Mutating a minibinder against replication initiator protein A

The target was replication initiator protein A from Faecalimonas umbilicata, possibly just one domain of it. Its binding site combined an exposed strand with a largely nonpolar surface on the neighbouring helices, bordered by charged residues.

Target sequence: MKGHGKEHSYKEEGIELPQELIFAEVFKILSGDAKLLYCCMRAVQQQKKCLDEDGMEYIEYPVQRIMKEFRCSERTAIRILEELDSKNGIGLIEKKRQGRGLPNRIYLKELKEVQKQLESRQ

Starting binder, 70 residues: QKRDWSIFIYLGKKPDKEEVIRQLKRNALPSLNEESLEEFIEFINSIERKVIKEILKVFAKVAKELLEEQ

Modelled complex:
């Protein structure tokens, strides 16, 4: 029976820690918790494909989920998010407000693209 | 030399030593040296969540043992 594919072998949705996030100099300013959150978000994106009106992938990752998974306060969860976002941090995620009581959409950026952008500013 | 320390963890589960050895030999061993191990340990030390930190410490301990076997 099928089911031997790597993309679908992780029922618990294992979390990949890419080497660039750990070793690239431009990412050394991120806390370990911020790096882990980004990796958790990538894992969610691989499980559930949500597309916006322009066909761009996004996820929903509410602050309460972060609080539960990291066993931290809301303020701590927001601090970790701020390390990643484009307004306050390194720009590995972009949050877009939907309004109408809908949850925010989170758009993940590729590590290599952000790495290239950060290295080019030097 | 290209580093390849991509590893997989599962939140809420501590991996057994044999799984850790398999992952490190498959993914990290070509890039494993004193410098990459030190950088991995620095990453672990920056993690505030104890459970996740403890999972990754298992990887660091096994990586150190593999390096010493060289």
């Amino acid at each position: 029976m099928k089911g031997h594919g790597k993309e679908h072998s992780y029922k618990e949705e294992g979390i990949e820690l890419p080497q660039e996030l750990i070793f690239a100099e431009v990412f050394k300013i991120l806390s370990g918790d911020a790096k882990l959150l980004y990796c958790c978000m990538r894992a969610v994106q691989q499980q559930k494909k949500c597309l916006d009106e322009d066909g761009m992938e996004y996820i929903e990752y509410p602050v309460q989920r972060i609080m539960k998974e990291f066993r931290c306060s809301e303020r701590t969860a927001i601090r970790i998010l701020e390390e990643l976002d484009s307004k306050n941090g390194i720009g590995l995620i972009e949050k877009k407000r939907q309004g109408r009581g809908l949850p925010n959409r989170i758009y993940l950026k590729e590590l290599k693209e952000v790495q290239k952008q950060l290295e080019s500013r030097q | 030399q290209k580093r390849d320390w991509s590893i997989f963890i599962y939140l809420g589960k501590k991996p057994d030593k044999e799984e850790v050895i398999r992952q490190l030999k498959r993914n990290a061993l070509p890039s494993l040296n004193e410098e990459s191990l030190e950088e991995f340990i620095e990453f672990i030390n920056s993690i505030e969540r104890k459970v996740i930190k403890e999972i990754l410490k298992v990887f660091a301990k096994v990586a150190k043992e593999l390096l010493e076997e060289q």

In the starting design, the binder's first strand paired with the target strand through backbone hydrogen bonds, I7 to target L17 and I9 to target I15. The binder's second helix laid F40 against target I22, and F43 against target L17, I22, G32 and K35. The following loop and third helix reached target D33, L36 and F70.

All structures and binding changes here were computational predictions, not experimental observations. Each trial mutated the best design so far, the incumbent, and was compared with it. Residues belong to the binder unless marked as the target's.

1. R3S+S6I was predicted to impair binding. R3, in the N-terminal loop, had hydrogen-bonded through its backbone to target Q19, which serine hardly reached. On the strand, I6 settled against target E16, where S6 had only grazed the surface. A nonpolar contact with a glutamate may have been poor compensation for the lost bond, though neither mutation was tested alone.

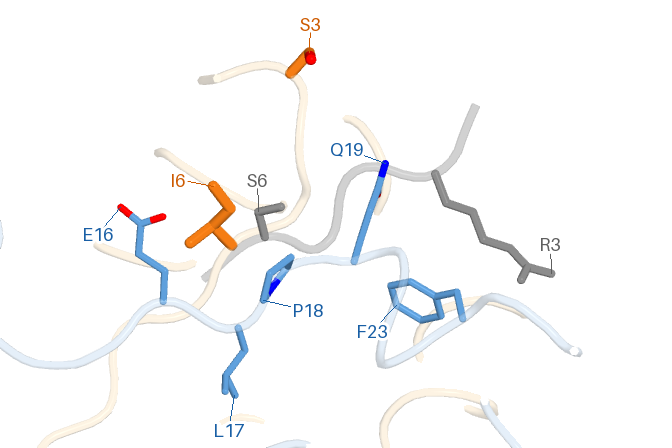
R3S and S6I near target E16, L17, P18, Q19 and F23, with old side chains in gray, new ones in orange and target residues in blue. Here and below, any dashes link polar atoms that lie close in one sampled model; some don't hold up in repeat predictions, and the text doesn't count them.

2. Y10H+R49G was inferior by the score. At loop position 10, histidine traded the tyrosine's contact with target E13 for one with K11, and hydrogen-bonded to the backbone of target Y10 and G14. At loop position 49, glycine gave up the arginine's contact with target F70. That loss, or a more flexible loop, may have outweighed the new bonds.

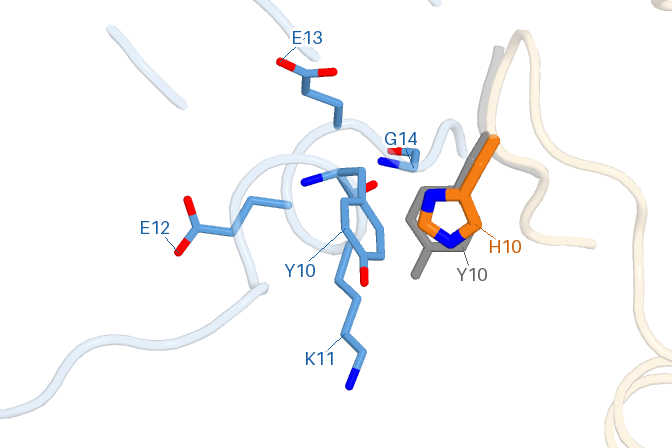
Y10H beside target Y10, K11, E12, E13 and G14.

3. W5F+R49T was predicted to be neutral. The smaller ring at loop position 5 stayed on target F23, reached target I22, and replaced packing against target Q19 with a backbone hydrogen bond. T49 kept the contact with target F70 and added hydrogen bonds to target D33. Together the two substitutes seemed to cover the roles of the originals, and the incumbent stayed.

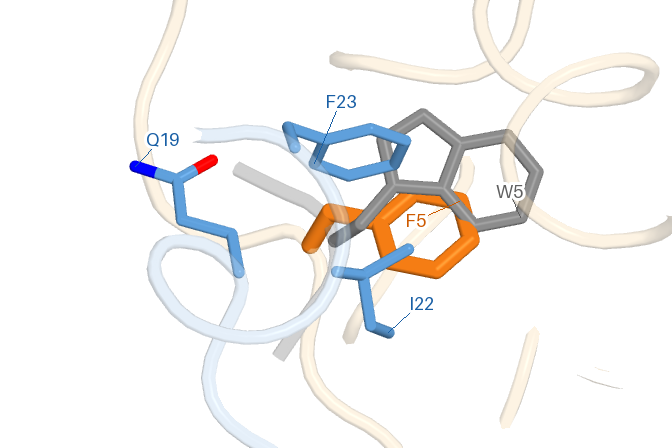
W5F with target Q19, I22 and F23.

4. I52F was predicted to improve binding greatly. Isoleucine at this third-helix position had touched only target L36, whereas phenylalanine spanned target L36 and F70. Nearby, V51 also came to rest on target F70, and R49 gained packing and a backbone hydrogen bond with target D33. The larger ring probably filled a nonpolar gap and seated this end of the binder more closely. This design became the incumbent.

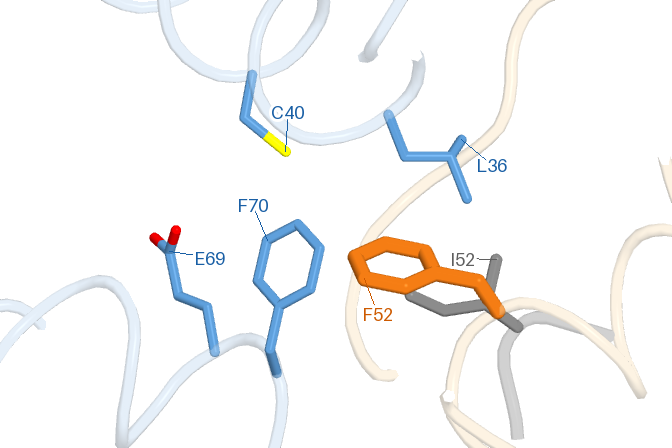
I52F among target L36, C40, E69 and F70.

5. L11P made no appreciable difference to the score. Proline kept the leucine's contact with target I15 but no longer reached target E69. Position 11 lay in the loop beyond the paired strand, which may explain why a residue without a backbone NH was tolerated. It was not kept.

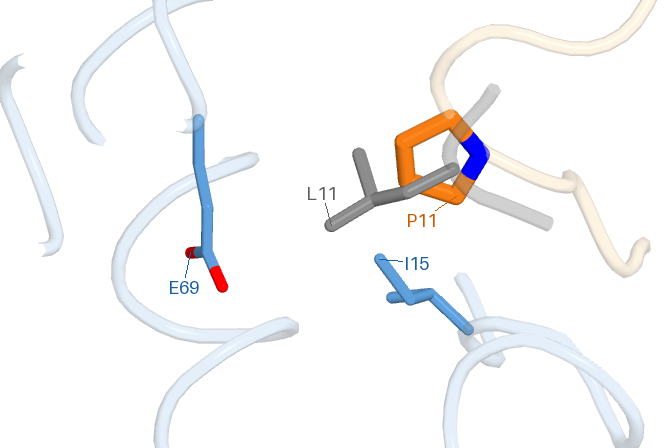
L11P near target I15 and E69.

6. E48H+F52M was predicted to be strongly deleterious. H48 preserved the loop's backbone hydrogen bond to target D33 and removed the negative charge beside that aspartate. M52 still touched target L36 but fell short of target F70, as isoleucine had. Losing the ring was the likelier cause, although a cost from histidine could not be excluded.

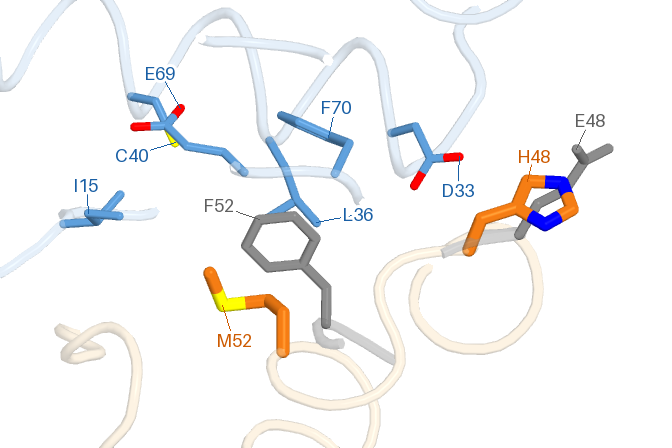
E48H and F52M with target I15, D33, L36, C40, E69 and F70.

7. I7A+F43Y was far inferior by the score. A7 held the strand's backbone bond to target L17 but was too short to pack against its side chain. Y43 remained on target I22, G32 and K35 but also lost target L17, as did the unmutated I9. Stripping cover from that leucine while bringing a hydroxyl into a nonpolar area was a plausible explanation, with the share of each mutation unknown.

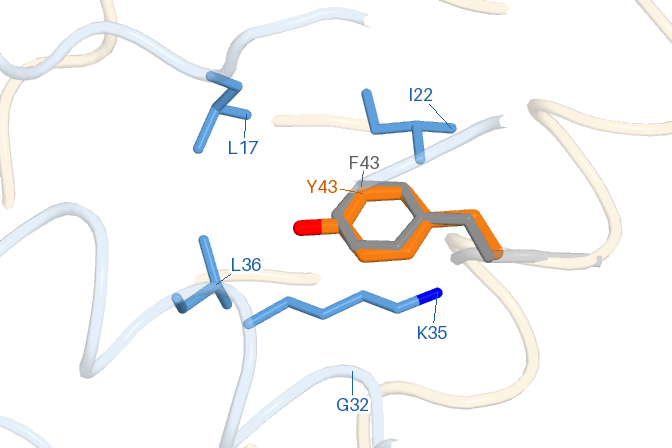
F43Y among target L17, I22, G32, K35 and L36.

8. F8M left predicted binding about the same. Methionine lay across target G14 and E16, as phenylalanine had, and also touched target I15, while I9 and L56 lost their contacts with target L17. This strand position evidently did not need an aromatic ring. The incumbent was retained.

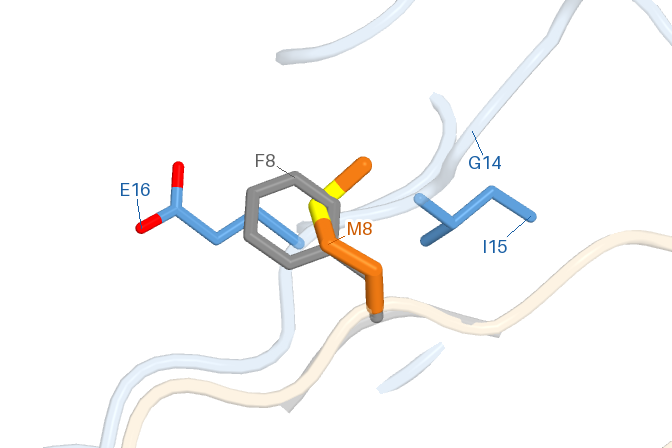
F8M over target G14, I15 and E16.

9. F43W+E48K was predicted to impair binding severely. Tryptophan reached target L36 but left target G32. S46 lost its backbone pairing with that glycine, and R49 lost its backbone bond and packing with target D33. K48 kept its own backbone bond and offered a charge complementary to target D33, yet the pair still fared badly. The bulky indole may have pushed the end of the helix and its loop out of position.

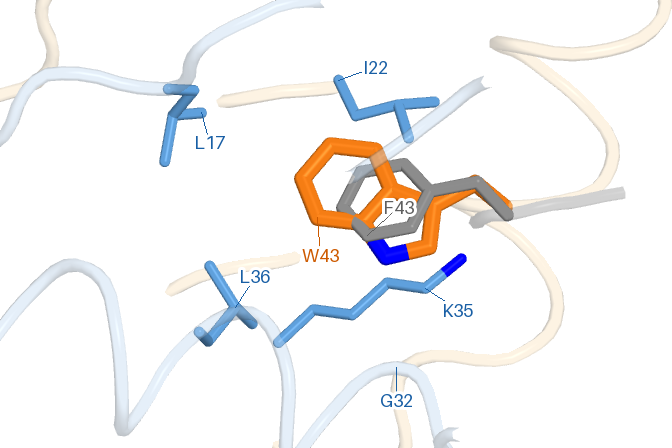
F43W among target L17, I22, G32, K35 and L36.

10. I7Q was predicted to be highly deleterious. Isoleucine had supplied both a backbone bond and side-chain packing to target L17. With glutamine, no reliable bound arrangement emerged, so its contacts could not be described. As a single mutation, it suggested that a polar amide was poorly suited to this nonpolar spot.

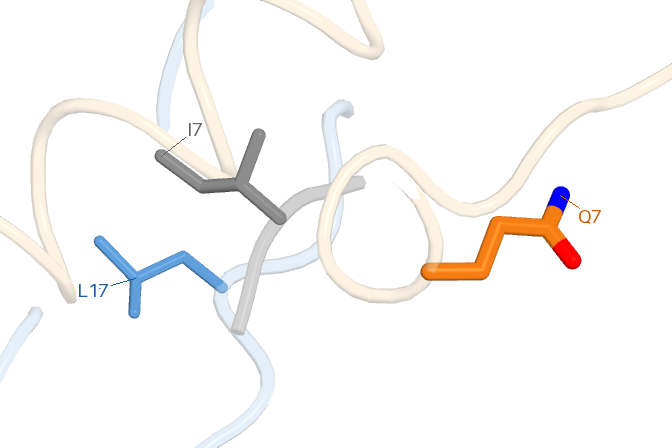
I7Q beside target L17, with the variant laid onto the earlier design's pose.

11. Y10H+F43Y scored far below the incumbent. H10 stayed on target E13 and G14 but lost target K11, and formed none of the hydrogen bonds seen in trial 2. Y43 again lost target L17, while V51 slipped off target F70 and L56 off target L36. Both trials containing F43Y had now fared very poorly, casting suspicion on the hydroxyl, but Y10H had also been part of an earlier loss.

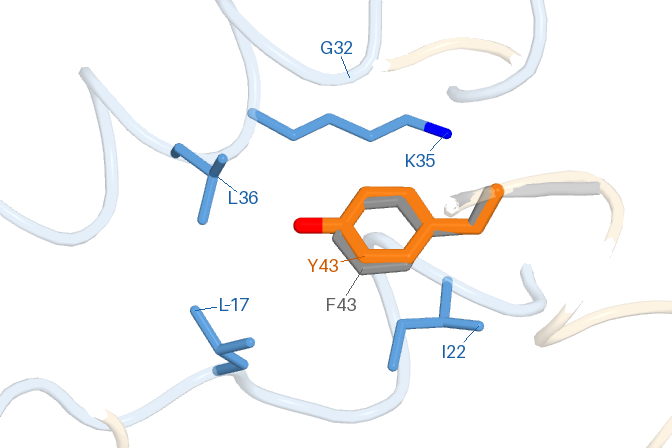
F43Y with target L17, I22, G32, K35 and L36.

12. I7K+F8M was predicted to weaken binding sharply. K7 lost both the backbone bond and the packing with target L17, lying against target E16 instead, and M8 barely brushed the target strand. Since F8M alone had been neutral, lysine was the probable culprit. A charge in this nonpolar position seemed to disrupt the strand pairing itself.

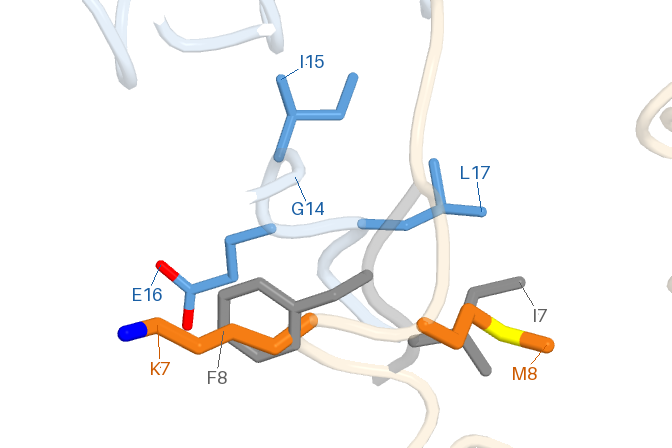
I7K and F8M along target G14, I15, E16 and L17.

13. Q1V was neutral by the score. Neither glutamine nor valine made a lasting contact with the target from the binder's N-terminus, so there was little to gain or lose. The mutation was dropped.

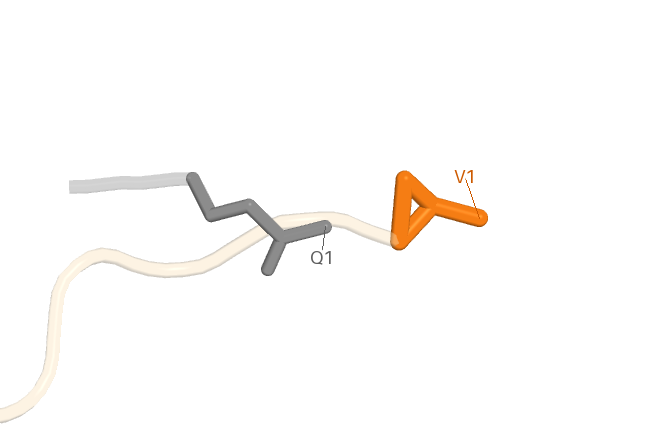
Q1V, with the old binder laid onto the new pose and no target residue near enough to draw.

14. R49V+F52Y was predicted to be deleterious. V49 kept the backbone bond to target D33 and the packing on target D33 and F70, but lacked the arginine's reach to target C72 and the backbone of target R71. Y52 still spanned target L36 and F70, although V51 lost target F70. Either the shorter side chain or the added hydroxyl could have been responsible.

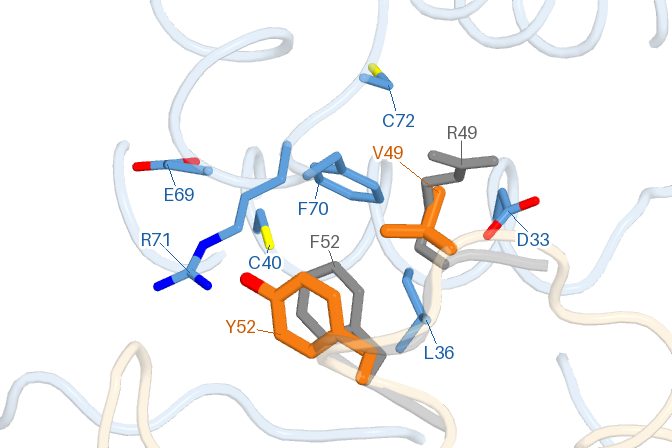
R49V and F52Y with target D33, L36, C40, E69, F70, R71 and C72.

15. K2E+F8Y was predicted neither to improve nor to impair binding. Position 2 had no stable target contact with either charge. Y8 covered target G14 and E16 just as phenylalanine had, its hydroxyl presumably tolerated on this more polar face of the strand. Neither mutation was carried forward.

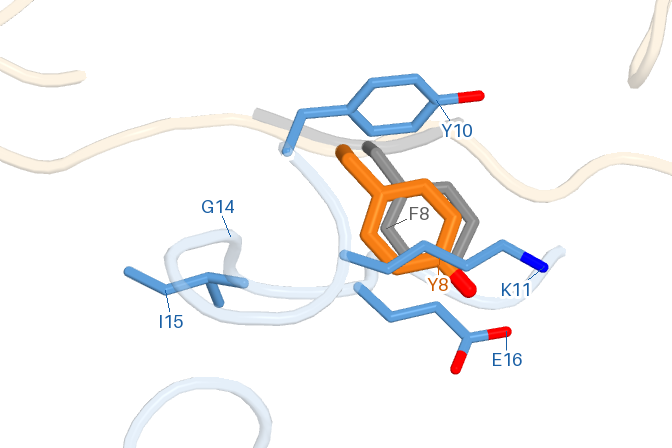
F8Y near target Y10, K11, G14, I15 and E16.

16. I7M scored about level with the incumbent and was not adopted. Methionine preserved the backbone bond to target L17, although both it and I9 lacked close packing on that leucine. That packing was therefore not indispensable. Set against alanine, glutamine and lysine, the result suggested that position 7 mainly needed a sizeable nonpolar side chain compatible with strand pairing.

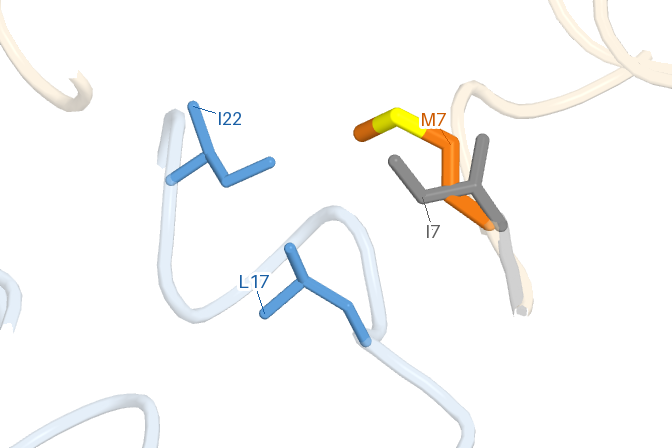
I7M beside target L17 and I22.

17. F8Y+S36P had a neutral predicted effect. Y8 again lay on target G14 and E16. P36 touched target F23 as serine had, and F40 gained a contact with the same ring. Proline was probably tolerated because it sat near the start of the second helix, where it costs little. The incumbent stood.

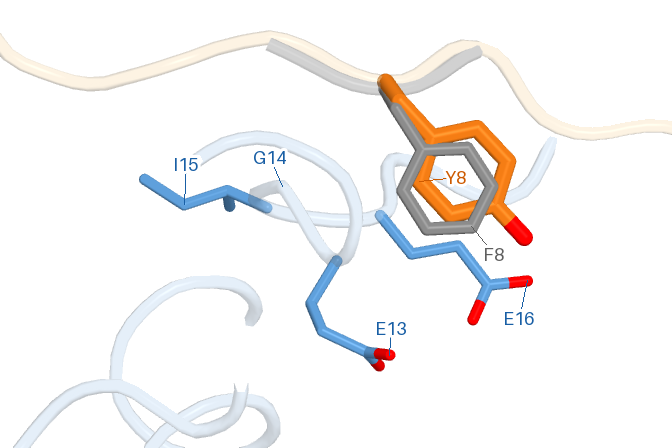
F8Y over target E13, G14, I15 and E16.

18. E48Q+F52Y was inferior by the score. Q48 kept the backbone bond to target D33 without the like-charge clash, and R49 formed a salt bridge to that aspartate. Y52 retained target L36 and F70, but V51 again came off target F70, and L56 left target L36. With both F52Y variants falling behind, the hydroxyl was a reasonable suspect, though it was never tested alone.

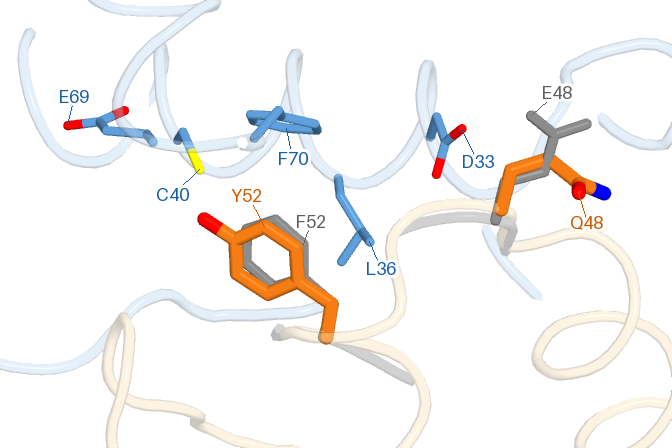
E48Q and F52Y with target D33, L36, C40, E69 and F70.

19. F8I+I47V was predicted to be beneficial. I8 kept the contacts with target G14 and E16, and V47, in the loop after the second helix, kept those with target G32 and L36. Elsewhere, R49 gained a salt bridge to target D33 and W5 packed on target Q19, while L56 lost target L17 and L36. Similar shifts had appeared in losing variants, so the contacts did not explain the gain. Isoleucine's preference for strands or a snugger fit of valine may have helped. Both mutations were kept.

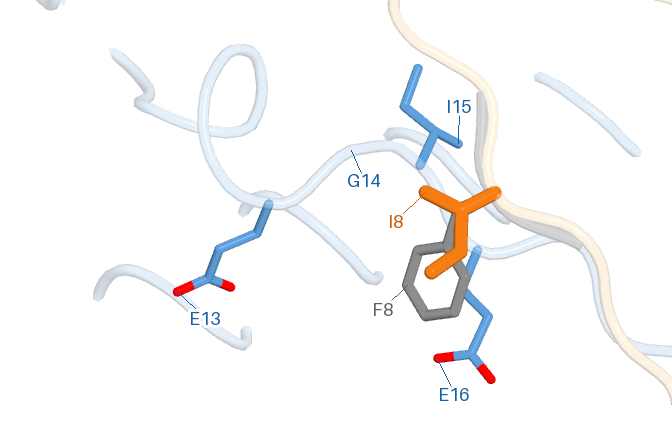
F8I over target E13, G14, I15 and E16.

The best design overall carried F8I+I47V+I52F. It was far superior to the start by the score, and its interface was predicted with confidence.

Final binder: QKRDWSIIIYLGKKPDKEEVIRQLKRNALPSLNEESLEEFIEFINSVERKVFKEILKVFAKVAKELLEEQ

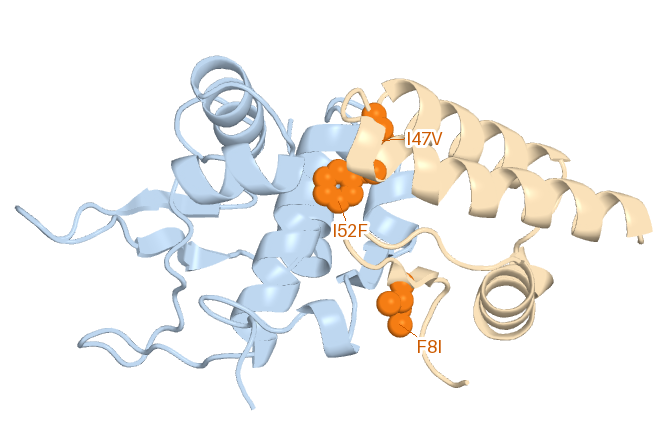
The final complex, with the target in pale blue, the binder in pale orange and the side chains that differ from the start as orange spheres.

The predictions favored a binder that paired a strand with target I15 and L17 and covered the adjoining nonpolar surface. Position 7 needed a substantial hydrophobic residue, isoleucine or methionine. Glutamine there, and the variants carrying lysine or alanine, fared very badly. Position 8 was more forgiving, accepting phenylalanine, methionine, tyrosine and isoleucine, while mutations at positions 1, 2, 11 and 36 made little difference.

The clearest predicted gain came from phenylalanine at 52, which bridged target L36 and F70 and also touched target C40 in the final design. Phenylalanine was likewise favored at 43, over target L17, I22 and G32. Variants with tyrosine at either position, methionine at 52 or tryptophan at 43 all scored lower, although each carried a second mutation.

Between those two rings, the predictions favored a compact nonpolar residue at 47 and a loop whose backbone bonded to target D33. Arginine at 49 reached target D33, F70, R71 and C72, though threonine had been tolerated in an early pairing. No variant that removed the charge of E48 came out ahead, despite its closeness to target D33, and in the final design it formed a salt bridge with target R79. Above all, the predictions argued against adding polar groups to the nonpolar patches around target L17, L36 and F70.